Side-chain changes in a nanobody modelled against a DUF3617 family protein

The surface covered by the binder spanned several strands and neighbouring loops of the target, a DUF3617 family protein from the Telluria group. The binder was a 122-residue nanobody, numbered sequentially rather than by an antibody scheme. All structures and judgements of binding were computed, and none was tested by experiment.

Target sequence: MRHITKGFLAGALIFGFAFAAPQNTWDGTYSAFSGYFLLYSNDLAEKAPPTKADRRASFAVQGAIAKTLFESIGPDQKDACGASTDLRIRSRGDLSCTHYKPDKKNPYTCHFGLDLKTGKSIAGSIC

Starting nanobody: QVQLQESGGGLVQAGGSLRLSCAVSGSTQILILTGWYRQAPGKQREFVASISRSGSTSYRDSVKGRFTISRDNAKNTVYLQMNSLKPEDTAVYYCNANFYYRDSIVLWEDYWGQGTQVTVSS

In silico complex, binder last:
Amino acid sequence: MRHITKGFLAGALIFGFAFAAPQNTWDGTYSAFSGYFLLYSNDLAEKAPPTKADRRASFAVQGAIAKTLFESIGPDQKDACGASTDLRIRSRGDLSCTHYKPDKKNPYTCHFGLDLKTGKSIAGSIC
Amino acid sequence: QVQLQESGGGLVQAGGSLRLSCAVSGSTQILILTGWYRQAPGKQREFVASISRSGSTSYRDSVKGRFTISRDNAKNTVYLQMNSLKPEDTAVYYCNANFYYRDSIVLWEDYWGQGTQVTVSS
């Protein structure tokens, strides 16, 4: 005879850990990526500092997203813009992706661009 | 590693000529576009001329007819022949090379030389 009383502080740790979903299990969450960018004016081949009247961005993405994009477009372009045994190139519209086989760390890269005055898609690479 | 080595700058009187060279070495990557930019003290860097892998050329309007860009594929070298030089052409001239892919971390990027001084006296 006599009570068991009290009483756990449940709850403060309910969301202490979020496990990332496996790459092949879609759950509607965003993934991080790495890359770089350039703000500029004129064409990339004649680039200049951005101005109020002409401001453009070139973006490059690397890693898993770049591989996925490369694999989602095709076919490989031959005789285009630096294509070689070691460098495969694919494009679709303003998206251009490369597979550089010798680079084991970042073999895939994709470029795309944005005209920041209009918000419209533009190319992100010279080719 | 990609290296750009510029040469051929110097002091010249107005109306004179200079030939700049940019030797590209250090990688099996394919040059897509090679060009020249210039920067005078206190001014923004500006485009001068470019040559693509296919041989297509572009020029800044103020140098058209006076400057000629060319390429020697065997030497992997790009030239800027500068004729009828004016004091306003005085600047540090930079070689720029564009590749689709680079050896390490940097992917699509500007490779730049260290610059060569061109001074045109009046």

Each round altered the best design so far, called the reference, so no change was tested alone. The first reference was the starting nanobody, which the model could not place reliably on the target.

1. Changing binder Ile30 to Leu, Leu33 to Ile and Leu107 to Val made binding less likely, by the model. These aliphatic exchanges in CDR1 and CDR3 left the placement uncertain, with no dependable contacts to explain the decline.

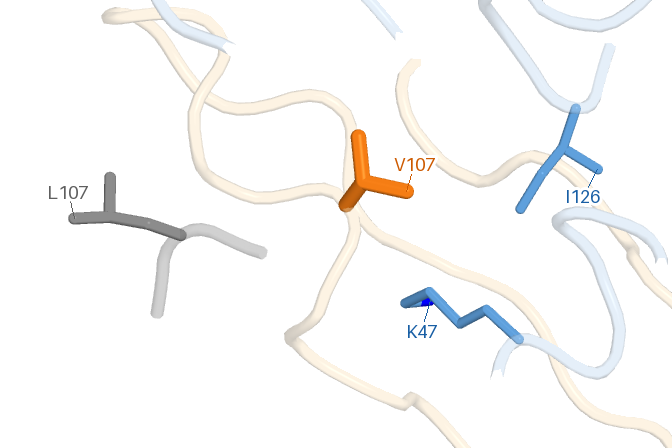
Leu107 to Val near target Lys47 and Ile126, with the old binder overlaid on the new pose (old side chain gray, new orange, target blue). The close-ups each come from a single predicted structure, whose polar contacts are dashed; the text goes by what most predictions agree on, which may be fewer bonds.

2. With Tyr100 to Phe, Ser104 to Phe and Leu107 to Ile, the nanobody was predicted to be less likely to bind. CDR3 lost two hydroxyls and found no reliable position.

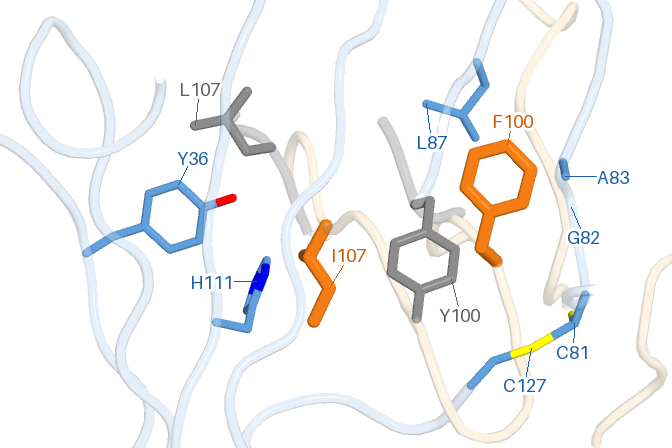
Tyr100 to Phe and Leu107 to Ile near target Tyr36, Leu87 and His111.

3. Ile30 to Asn, Tyr101 to Glu and Leu107 to Gln lowered the modelled likelihood of binding. Making these CDR1 and CDR3 positions more polar did not settle the pose.

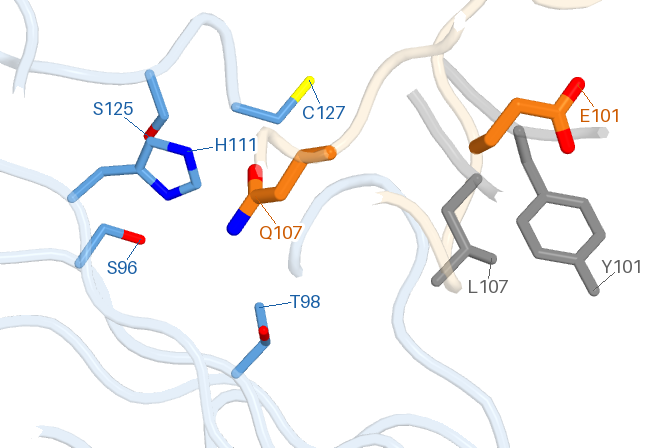
Leu107 to Gln and Tyr101 to Glu near target Ser96, Thr98 and His111, old binder overlaid.

4. Gln29 to Tyr, Arg53 to Met and Trp108 to Tyr, one in each CDR, gave a design the model rated less likely to bind. No trustworthy interface emerged.

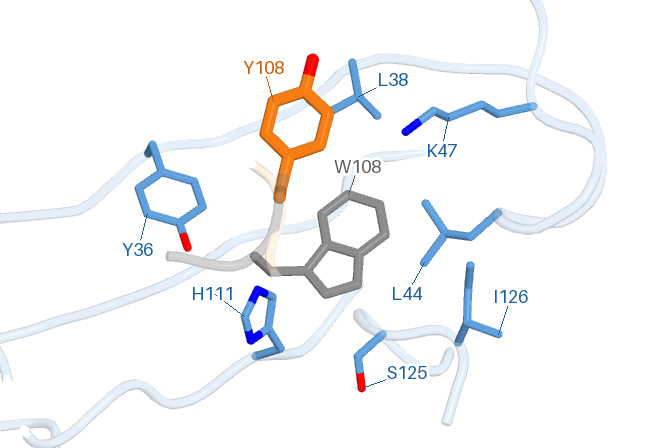
Trp108 to Tyr near target Tyr36, Lys47 and His111.

5. After Tyr101 to Trp, Ile105 to Leu and Asp110 to Met, predicted binding was less likely. A larger ring and one fewer acid in CDR3 left the pose unresolved.

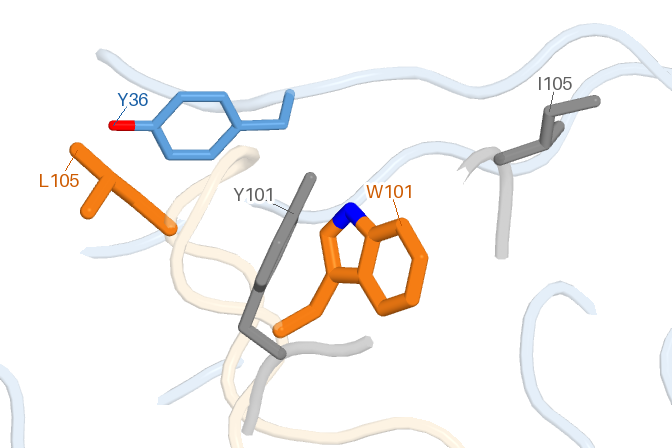
Tyr101 to Trp and Ile105 to Leu near target Tyr36, old binder overlaid.

6. The model judged Ile32 to Val, Ser58 to Val and Tyr100 to Gly less likely to yield binding. Trimming side chains in CDR1 and CDR3 and removing a CDR2 hydroxyl produced no credible placement.

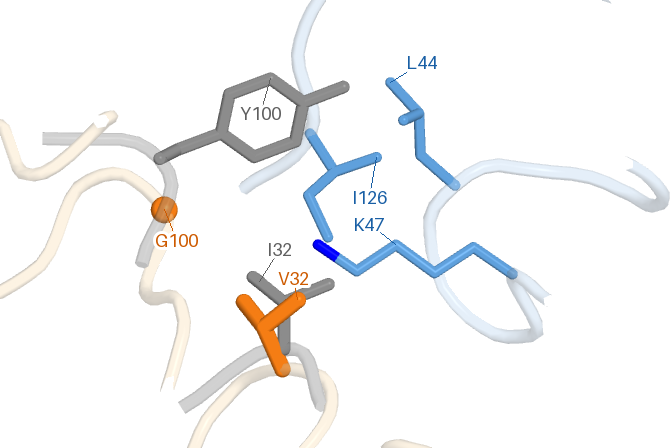
Tyr100 to Gly and Ile32 to Val near target Leu44, Lys47 and Ile126, old binder overlaid.

7. Ser50 to Thr, Arg53 to Tyr and Ser58 to Thr, all in CDR2, reduced the computed likelihood of binding. The pose stayed doubtful, and the starting nanobody remained the reference.

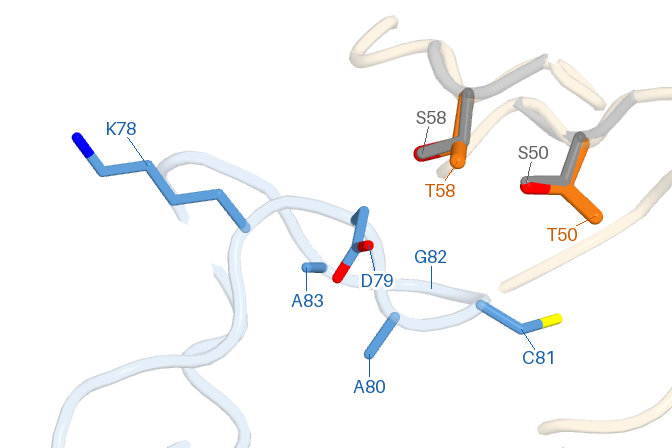
Ser58 to Thr and Ser50 to Thr near target Asp79, Cys81 and Gly82, old binder overlaid.

8. Ser52 to Lys, Tyr100 to Arg and Arg102 to Leu made the nanobody more likely to bind, by the model, and gave a new reference. A defined pose appeared, with CDR3 Arg100 hydrogen-bonding to target Ser96, Ser125 and the Cys127 backbone. Arginine's long arm and multiple donors plausibly suited this cluster of oxygens. Binder Lys52 and Leu102 made no consistent contact, though their contribution could not be excluded.

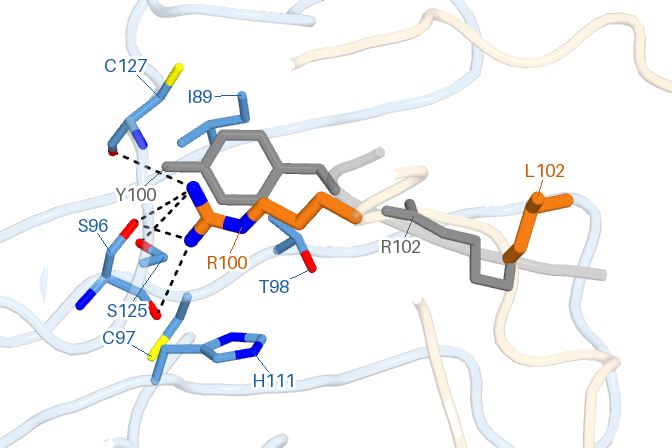
Tyr100 to Arg and Arg102 to Leu near target Ser96, Ser125 and Cys127.

9. Ile32 to Pro, Ser58 to Asp and Leu107 to Phe left the design far less likely to bind in the prediction. The pose dissolved. In the reference, Ile32 had rested against target Cys81, Ser58 had hydrogen-bonded to target Glu46, and Leu107 had grazed target Tyr36. Proline may have distorted CDR1, or Glu46 may have repelled the new aspartate.

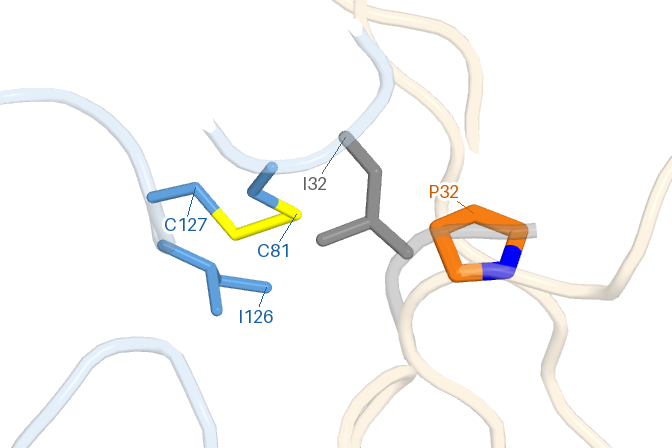
Ile32 to Pro near target Cys81, Ile126 and Cys127, overlaid on the earlier pose.

10. With Tyr101 to Ser, Leu107 to Phe and Asp110 to Ser, the design was about as likely to bind, by the model, and the reference stood. The pose shifted. Binder position 101 lost its packing against target Leu87 and Tyr100, and position 110 its salt bridge to target Lys47. Possibly in compensation, Phe107 lay against target Cys81, Thr98 and His111, while framework Arg45 paired with target Glu46. This tolerance of Phe107 suggested that the other changes had caused the preceding round's collapse.

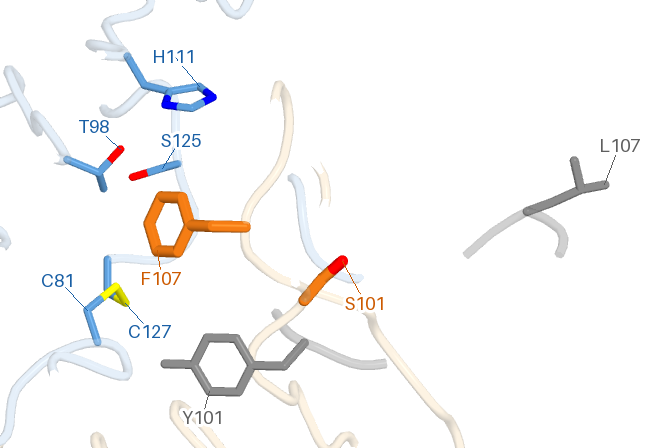
Leu107 to Phe and Tyr101 to Ser near target Cys81, Thr98 and His111, old binder overlaid.

11. Ser50 to Trp, Arg53 to Ile and Arg100 to Lys made predicted binding less likely. No reliable pose survived. Binder Ser50 and Arg53 had only brushed target Ala45 and Gly82, respectively, so tryptophan may have crowded the interface. Alternatively, lysine kept the charge of Arg100 but perhaps could not reproduce its spread of hydrogen bonds.

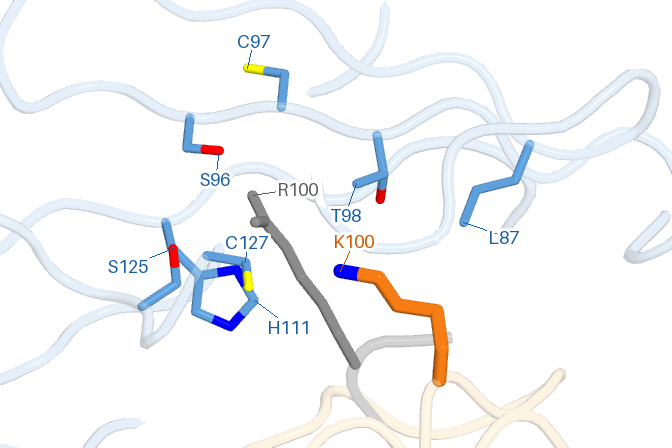
Arg100 to Lys near target Ser96, Ser125 and Cys127.

12. Arg53 to Ser, Ser54 to Asn and Leu107 to Pro produced a design far more likely to bind, by the model, which became the reference. The pose moved: Pro107 packed against target Tyr36, which leucine had only skimmed, and the binder's Ser104 backbone hydrogen-bonded to target Asp103. In CDR2, Ser53 just reached target Cys81 and Asn54 had no lasting partner. Proline may have stiffened CDR3 in a favourable shape, although the local contacts hardly explained so large a gain.

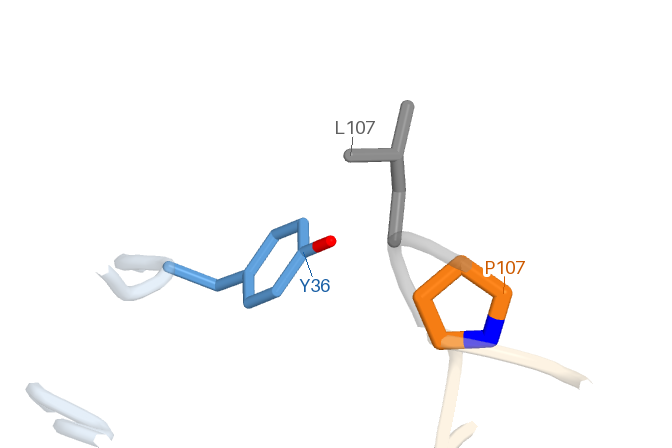
Leu107 to Pro beside target Tyr36.

13. Following Ile32 to Tyr, Arg100 to Leu and Asp103 to His, the model found binding less likely. Tyr32 kept isoleucine's contacts with target Cys81, Ile126 and Cys127. His103 removed a like-charge pairing with target Asp103 and hydrogen-bonded to target Gln62, Asn106 and Thr109. Leu100, however, retained only some of arginine's packing and neither of its hydrogen bonds, to target Ser96 and the Cys81 backbone. Binder Ser104 also lost a bond to target Asp103. These losses seemingly outweighed the gains.

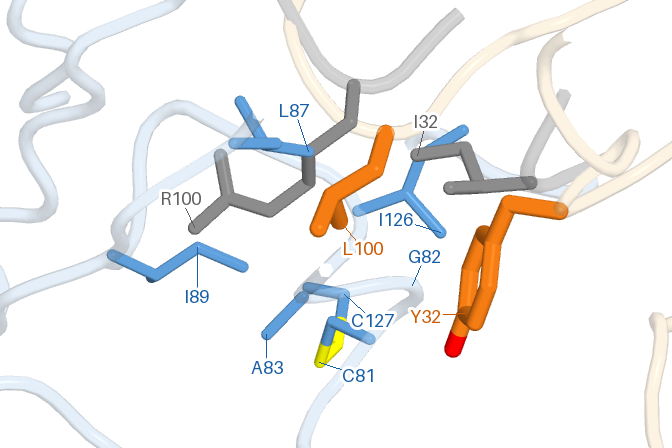
Arg100 to Leu and Ile32 to Tyr near target Cys81, Leu87 and Cys127.

14. Thr28 to Asp, Arg100 to Tyr and Leu102 to Ile were predicted to make binding far less likely. Of arginine's partners, the binder's Tyr100 kept only target Leu87. Leu102 had by now settled against target Tyr36, Gln62 and Thr109, whereas Ile102 met only target Asp103, to which binder Ser104 no longer bonded. Asp28 lost threonine's faint contact with target Tyr100. The rigid ring and the branched isoleucine probably fitted this surface poorly.

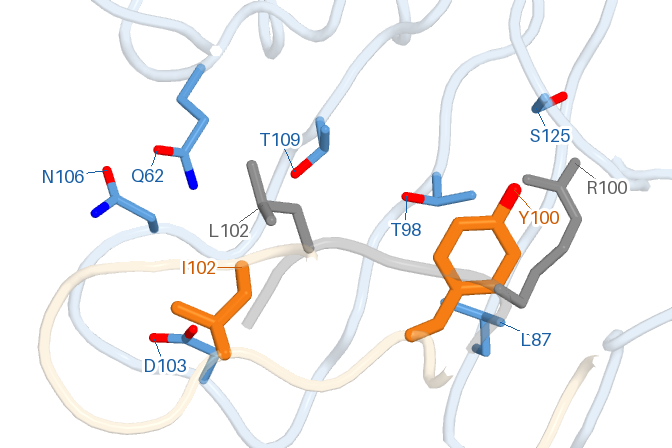
Arg100 to Tyr and Leu102 to Ile near target Gln62, Leu87 and Asp103.

15. Asn98 to Asp, Ile105 to Asp and Trp108 to Ile raised the modelled likelihood of binding and were kept. Two previously unengaged CDR3 positions found partners: Asp105 formed a salt bridge with target Lys105, and Ile108 took over from Pro107 against target Tyr36. Asp98 loosened its hold on target Ile126. Elsewhere, binder Ser50 hydrogen-bonded to the target's Ala45 backbone and binder Asn96 to target Lys47. Complementary charge at the lysine plausibly helped.

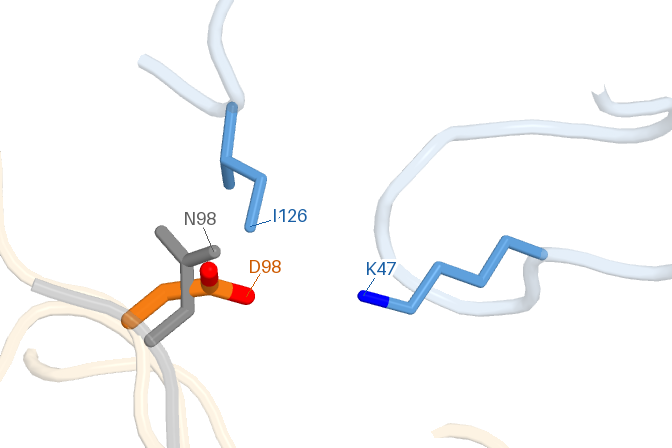
Asn98 to Asp near target Lys47 and Ile126.

The best design combined the changes of rounds 8, 12 and 15. It had a confidently predicted interface and was, by the model, far more likely to bind than the start.

Final nanobody: QVQLQESGGGLVQAGGSLRLSCAVSGSTQILILTGWYRQAPGKQREFVASIKSNGSTSYRDSVKGRFTISRDNAKNTVYLQMNSLKPEDTAVYYCNADFRYLDSDVPIEDYWGQGTQVTVSS

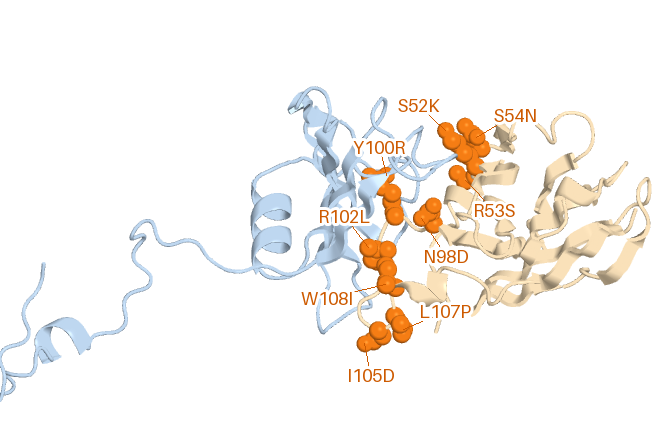
The final complex, target pale blue and binder pale orange, with changed side chains as orange spheres.

The predictions favoured arginine at binder position 100, packed among target Leu87, Ile89 and Cys127 and donating hydrogen bonds to Ser96 and the Cys81 backbone. They also favoured aliphatic side chains at 102 and 108 against target Tyr36, proline at 107, a hydroxyl at 104 for target Asp103 and an acid at 105 for target Lys105. Binder Ile32 and Tyr101 supplied further packing, while Ser50, Ser58 and framework residues held the target's Ala45 to Pro49 loop. With the caveat that changes came in groups, the model argued against replacing Arg100, and against proline at 32, bulk at 50, isoleucine at 102 or an acid at 58 facing target Glu46.